User: The target is a DUF3261 domain-containing protein from Paraglaciecola, possibly just one domain of it: MSPNSFNFGLLVITLCLLSCNTLKLQSNQVKLSEQASYFIQAVPDELVGHTSLQKLQVAEQDNQHEFLLQTELAEDSIQMVGFSLSGIELFQLTWRQNDEVVVSKSIAMSDIPAQQLLAYYQLCNWPLVDIKNGLIGIDVLLSNGHSAKREFFESGSLSFSVTQNKHITQLIHHLDNYQITIETLD
The starting design is a 67-residue minibinder: GKRLEDLTPEEFVEVLKEAQRKRRERAASGDDPEARRAMADPRPNPNGESKSMQVLRENVEEEVAAR

Computed backbone of the complex, before any changes:
């Protein structure tokens, strides 16, 4: 057997294994930092049936990434699909209540994994009481005089903040020095 | 008509908005109970795509072809 024939067979097997990695189980406890995490919460009754189409701009140091996020909320499940601005499907994410997060077709557009986008979606949009039930090692407070601003504190230090103004939501991550600007398109 | 790769980002956003609007309208009208059921259960099939998302993709393709 020539070395090239053996290497080609190994390459084919490797490519098949990459195809088998299209579905990934992710923890429903999403790590926010070394000491903080968030458990994905159930869809509140008032949000069941809600859908949204959003454009996300992720700014990380010298890089900016834009993509589209379609979210669909049901009584006991959530589905998200990411698209590039050119129409390429980047990922699908499904979460069923009391299950782990399932992510498929993951093409990385930023360092933020899809399950963390689900966590941020809830931290931006769920009632405070619901997200407090999921927070571990981090606390959320409304900023004084601004009901549309949520500040998340780890041991008294501001970790990240969320500001909502009409169709624009901005998450500023002070500790990890990035931000996400979310524009609602529908 | 155009193809998906020929669209500008702004054009794709408008295509996606129109496709979603059409899917929502069909599900809400009561004229297509399968469309309503698909929107109520967005869980993916074993191949990784829900019925709701298949309809959205089909509507995107139709909208692109119409331009």
How does it sit on the target?

Reply: Every structure and effect described here is predicted, and none rests on measurement. The binder lies mainly across the target's strands. In its first helix, Phe12, Val13 and Leu16 cover a hydrophobic patch formed by target Leu53, Leu68, Phe83 and Leu185, while Arg23 pairs with target Glu72. A binder loop runs past target Gln79, Thr94 and Arg96. In the third helix, Met53 rests on target Val81 and Arg57 pairs with target Glu89. Each round mutates the template, the best binder so far.

User: Would it bind better or worse after Met53Arg?

Reply: Neither; predicted binding is similar. Arginine keeps methionine's contact with target Val81 and adds a salt bridge to target Glu89, but brings no clear benefit. The template stays.

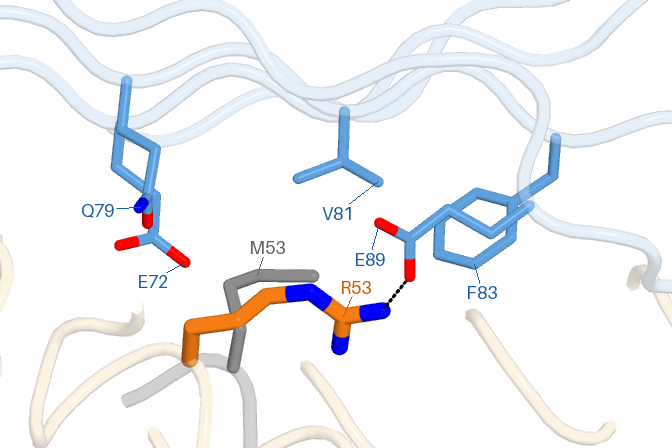
Met53Arg, with the old side chain gray, the new one orange, and target residues including Val81 and Glu89 blue. Only one of the repeated predictions is pictured each time, with dashes for its possible hydrogen bonds; some don't hold up in repeat predictions, and the text doesn't count them.

User: How does Val13Arg + Arg24His compare with the template?

Reply: It probably falls far short. Val13 lies against target Leu68 and Leu185, and Arg24 hydrogen-bonds to target Thr51; the variant has no reliable placement. A charge among those leucines may be costly, though neither mutation is tested alone.

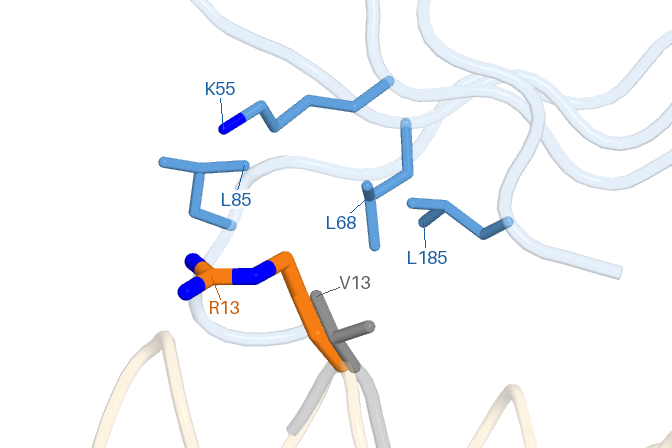
Val13Arg beside target Lys55, Leu68, Leu85 and Leu185.

User: Does Lys17Leu + Pro42Leu make a better binder?

Reply: Yes, it is predicted to. Lys17 touches only target Leu185, whereas Leu17 also reaches Leu53 and Asp186. In the loop, Leu42 trades proline's contact with target Gln79 for Gly49, Glu72, Leu73 and Ala74. The binder shifts, its Gln20 gains hydrogen bonds to target Gln70 and Asp186, and its Arg43 moves from target Arg96 to Asp76. Broader packing plausibly helps, but the credit cannot be divided. Both mutations enter the template.

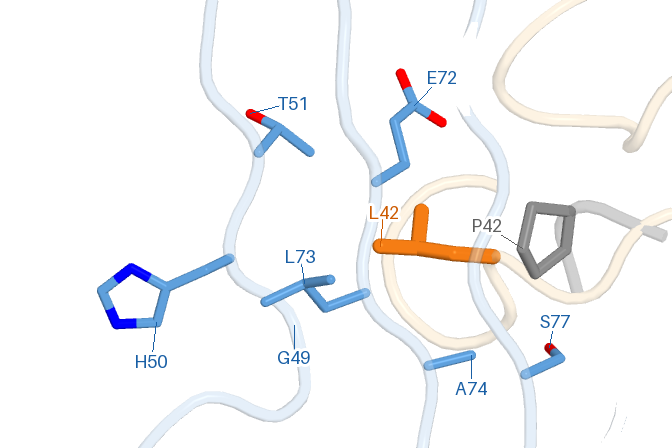
Pro42Leu beside target Gly49, Glu72, Leu73 and Ala74.

User: Would binding be better or worse after Phe12Val + Ser50His?

Reply: Far worse, the prediction suggests. Phe12 covers target Leu68, Phe83 and Gly87, and Ser50 hydrogen-bonds to target Gln79. No dependable complex emerges for the variant. Valine may leave a gap, histidine may crowd a small polar site, or both.

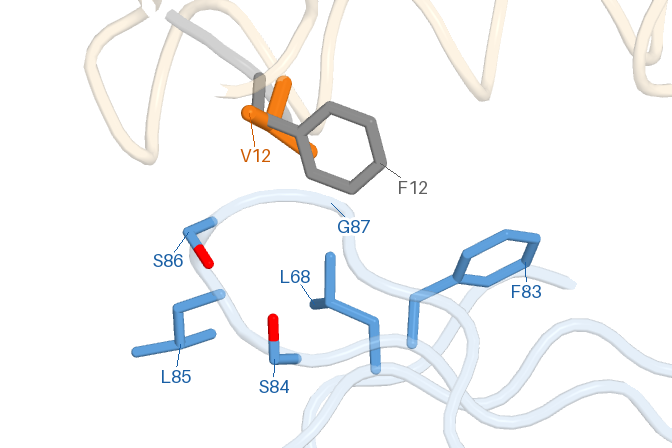
Phe12Val beside target Leu68, Phe83 and Gly87.

User: Evaluate Pro9Val + Pro44Val against the template.

Reply: It probably does much worse. Pro9 rests on target Leu85. Pro44 fits against target Ser77, Gln79 and Thr94, with a backbone hydrogen bond to Arg96. Where the valines would sit is uncertain, but losing either proline could loosen the local backbone.

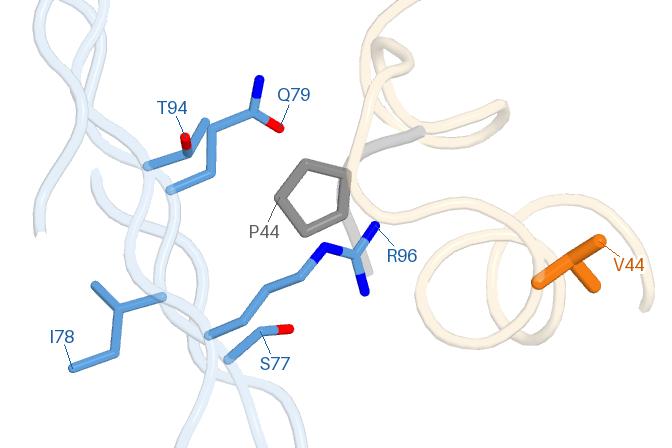
Pro44Val, laid onto the earlier design's pose, near target Ser77, Gln79, Thr94 and Arg96.

User: Does Gln20Ile + Met53Arg improve the binder?

Reply: No, it is predicted to be far worse, with no convincing bound arrangement. Isoleucine cannot make Gln20's hydrogen bonds to target Gln70 and Asp186. Met53Arg is neutral in the starting design, but Met53 now touches target Gln70 and Glu72 as well as Val81, so either mutation could be responsible.

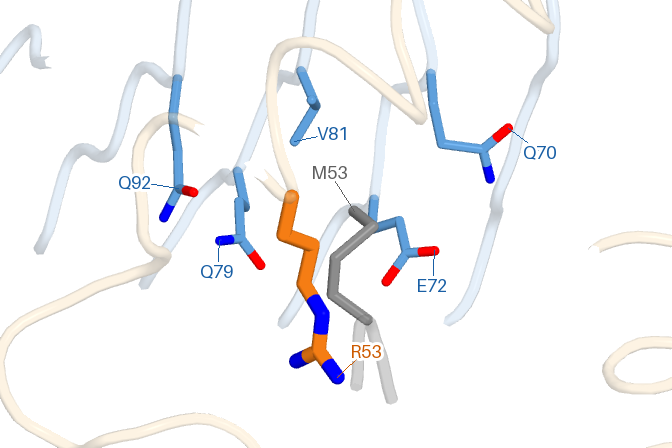
Met53Arg, laid onto the earlier design's pose, near target Gln70, Glu72 and Val81.

User: Would Leu56Asn strengthen or weaken binding?

Reply: It is expected to weaken it greatly. Leu56, in the third helix, leans on target Gln70, and the variant cannot be placed with confidence. Leucine's nonpolar bulk may matter even against a polar neighbor, and asparagine is also less suited to a helix.

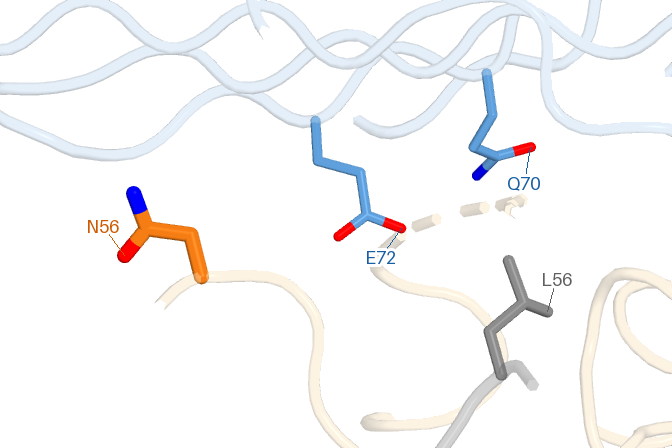
Leu56Asn, laid onto the earlier design's pose, near target Gln70 and Glu72.

User: How does Arg24Met + Met53Phe fare against the template?

Reply: It probably underperforms. Arg24 hydrogen-bonds to target Thr51 and forms a salt bridge with Asp186, while Met24 only grazes target Gly49 and Thr51. The binder shifts, and Phe53 keeps target Val81 but exchanges Gln70 and Glu72 for Phe83, Glu89 and Gln92. The new packing may not repay the lost polar contacts, though the two effects are entangled.

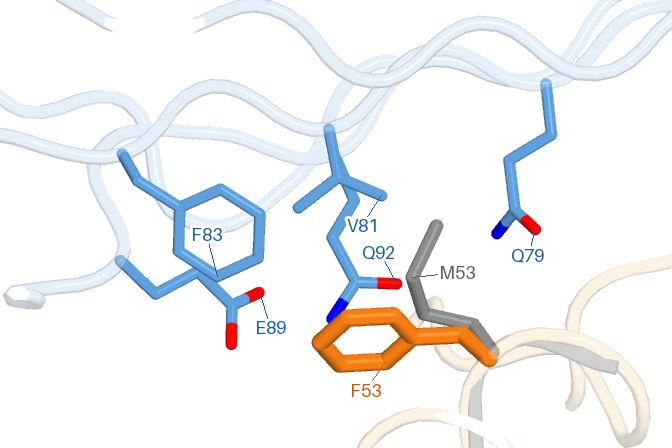
Met53Phe, with the old binder laid onto the new pose, near target Val81, Phe83, Glu89 and Gln92.

User: Is the binder better with Pro44Tyr + Met53Ser?

Reply: No, it is predicted to be far worse. In the template, Pro44 nestles against target Ser77, Gln79 and Thr94, and Met53 spans target Gln70, Glu72 and Val81. The variant's position is too uncertain to assign new contacts. Tyrosine may be too large for the loop site, and serine too short to fill methionine's space, but either could account for the loss.

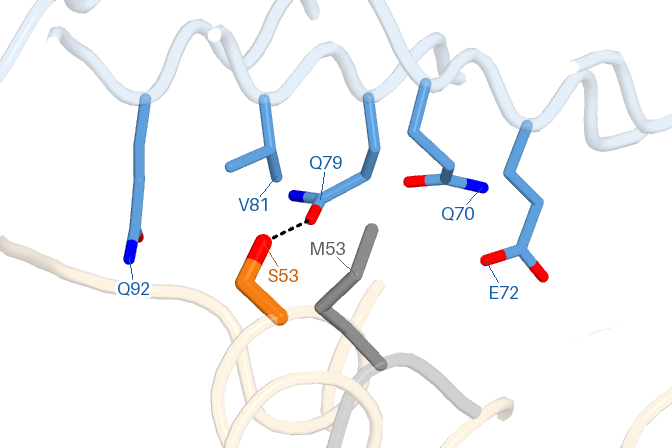
Met53Ser beside target Gln70, Glu72 and Val81.

User: Would it bind better or worse after Pro44Asn + Ser50Tyr?

Reply: Much worse, according to the prediction. Both positions lie in the binder's loop and meet target Gln79, Pro44 by packing and Ser50 through a hydrogen bond. No trustworthy complex is found once they change. Asparagine lacks proline's rigid ring and tyrosine needs far more room than serine, so the loop may no longer lie close along the strands.

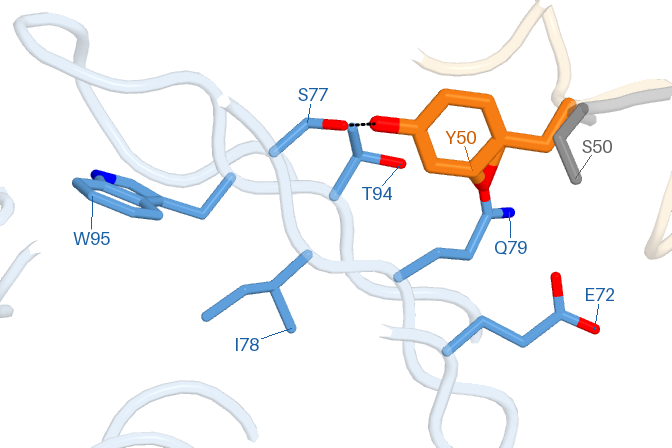
Ser50Tyr beside target Glu72, Ser77, Gln79 and Thr94.

User: Evaluate Leu42Ser against the template.

Reply: It probably underperforms by a wide margin. Leu42 sits against target Gly49, Glu72, Leu73 and Ala74, whereas serine merely brushes Glu72, Ala74 and Ser77. In the binder's first helix, Val13 takes over Leu17's contact with target Leu185, and Arg24 loses its hydrogen bond to the backbone of target Thr51. This single mutation suggests that the loop needs nonpolar packing here.

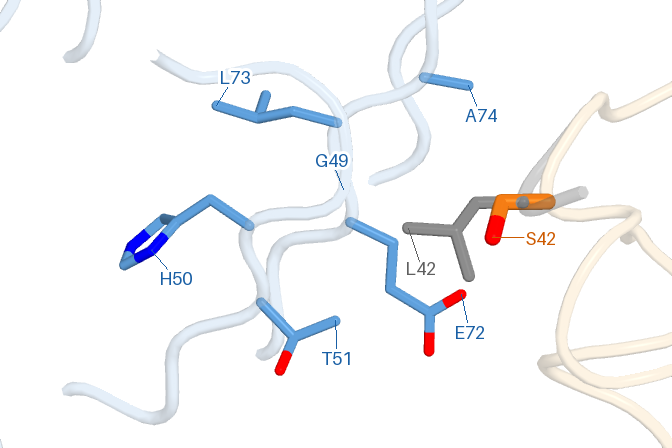
Leu42Ser beside target Gly49, Glu72, Leu73 and Ala74.

User: Does Arg43His make it a better binder?

Reply: No, a far worse one is predicted. Arg43, in the loop, lies against target Asp76 and forms a salt bridge with it. Histidine offers only a hydrogen bond there, and the neighboring binder Pro44 loses touch with target Gln79. Being shorter and mostly uncharged, histidine probably holds this acidic target loop less well.

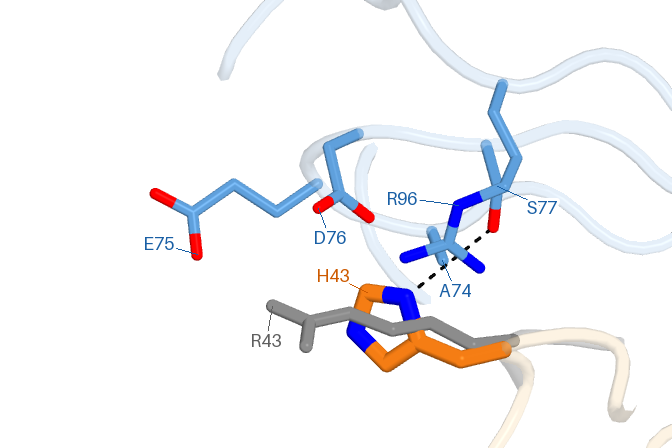
Arg43His beside target Glu75, Asp76 and Arg96.

User: Would Pro44Val on its own help or hurt binding?

Reply: It is expected to hurt badly. Proline's packing against target Ser77, Gln79 and Thr94 disappears, along with the backbone hydrogen bond to target Arg96, which valine only skims. The two side chains are similar in size, so proline's ring and the backbone shape it imposes are probably what matter. This mutation could explain the Pro9Val + Pro44Val result by itself, leaving the role of Pro9 open.

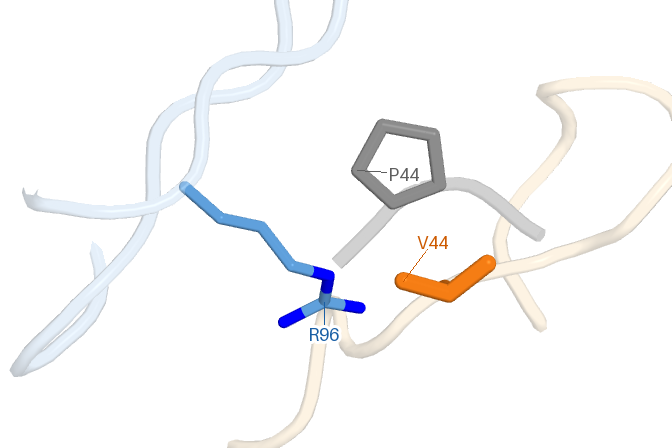
Pro44Val, with the old binder laid onto the new pose, near target Arg96.

User: How does Arg23Leu + Arg67Ala measure up to the template?

Reply: It probably does far worse. Arg23, in the first helix, forms a salt bridge with target Glu72, while Arg67, at the binder's end, makes no lasting target contact. The variant settles into no reliable position. Losing the charge pair is the likelier cause, since leucine cannot replace it, although the mutations are not separated.

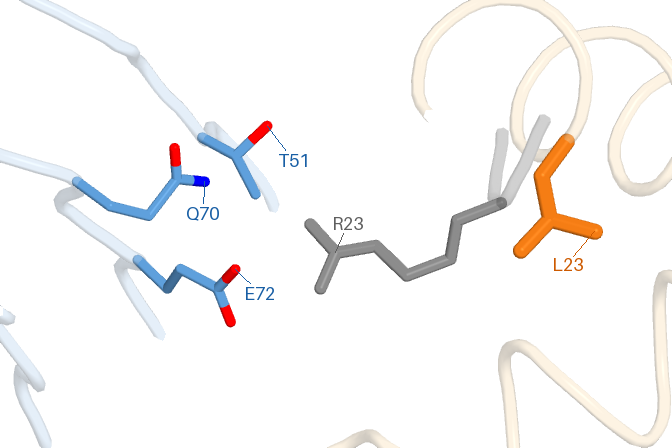
Arg23Leu, laid onto the earlier design's pose, near target Thr51, Gln70 and Glu72.

User: Does Gln20Arg + Leu42Tyr improve the binder?

Reply: No, the prediction is much worse. Gln20 hydrogen-bonds to target Gln70 and Asp186, and Leu42 fills the space by target Gly49, Glu72, Leu73 and Ala74. Neither replacement can be located with confidence. Both are larger than the residues they replace, so crowding is plausible, but this pair alone cannot show at which site.

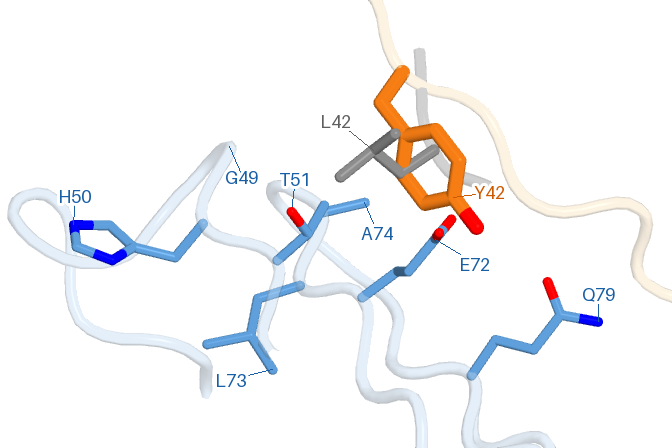
Leu42Tyr, laid onto the earlier design's pose, near target Gly49, Glu72, Leu73 and Ala74.

User: Would binding be better or worse after Pro46Glu + Glu58Arg?

Reply: Better, as modelled. Loop position 46 only grazes target Arg96, whether it holds proline or glutamate, and position 58, in the third helix, has no persistent target contact before or after. Elsewhere, binder Gly48 gains a backbone hydrogen bond to target Thr94, while Gln20 loses its hydrogen bond to target Asp186 and Arg24 loses those to target Thr51. These contacts do not really explain the gain, which may come from a subtle change in the loop's shape. Both mutations enter the template.

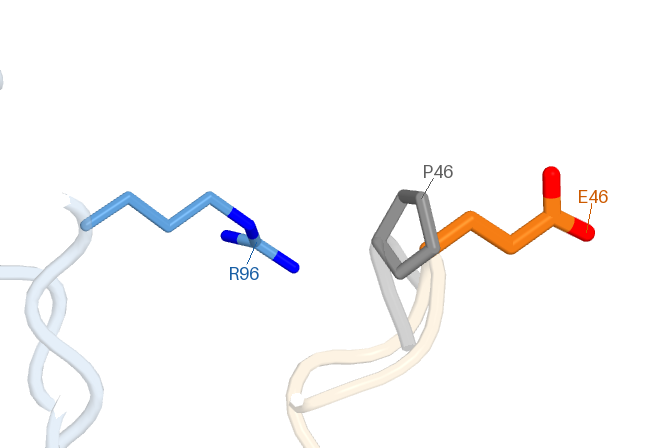
Pro46Glu beside target Arg96.

User: Evaluate Gln20Arg alone against this template.

Reply: It probably outperforms it by a wide margin. Gln20 now hydrogen-bonds only to target Gln70. Arginine keeps that bond, adds one to target Thr51, lies along Ser52, Leu53, Gln70 and Asp186, and forms a salt bridge with Asp186. Binder Arg24 also gains a salt bridge to target Asp186, and Ser50 gains a hydrogen bond to target Glu72, which Met53 stops touching.

Arginine seems to suit the site because its long stem can pack while its charged tip reaches polar and acidic partners. That points toward tyrosine as the problem in Gln20Arg + Leu42Tyr, although the templates differ. Gln20Arg is kept.

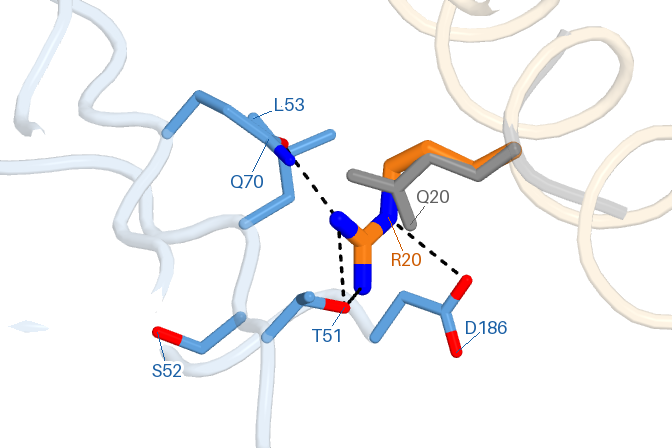
Gln20Arg beside target Thr51, Ser52, Leu53, Gln70 and Asp186.

User: Which design is best overall?

Reply: The one carrying Lys17Leu + Gln20Arg + Pro42Leu + Pro46Glu + Glu58Arg. It is predicted to bind far better than the starting design, and its interface is modelled with confidence.
Its sequence is: GKRLEDLTPEEFVEVLLEARRKRRERAASGDDPEARRAMADLRPNENGESKSMQVLRRNVEEEVAAR

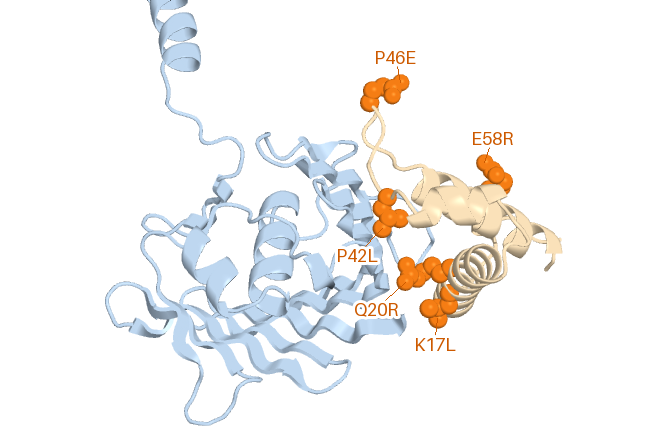
The whole final complex, with the target pale blue, the binder pale orange, and side chains that differ from the start as orange spheres.

User: What does this target want from a binder?

Reply: The predictions favor a first helix with a nonpolar stretch followed by a positive one. Phe12, Val13, Leu16 and Leu17 cover target Leu53, Leu68, Phe83 and Leu185. Arg20 and Arg24 then pair with target Asp186, and Arg23 with target Glu72. Arginine at 20 is the only gain traced to a single mutation.

In the binder's loop, they favor leucine at 42 for packing, arginine at 43 for target Glu75 and Asp76, and proline at 44 against target Ser77 and Thr94. Serine, histidine and valine at those respective positions each cause a large predicted loss alone. Small, polar Ser50 bonds to target Glu72 and Gln79, though the evidence against bulkier residues there comes only from paired mutations.

In the third helix, they favor leucine over asparagine at 56, against target Gln70. Met53 covers target Val81 and no variant replacing it does better, while Arg57 pairs with target Glu89. The paired mutations also caution, less firmly, against shrinking Phe12, putting a charge at 13, placing tyrosine at 42, or removing the arginines at 23 and 24.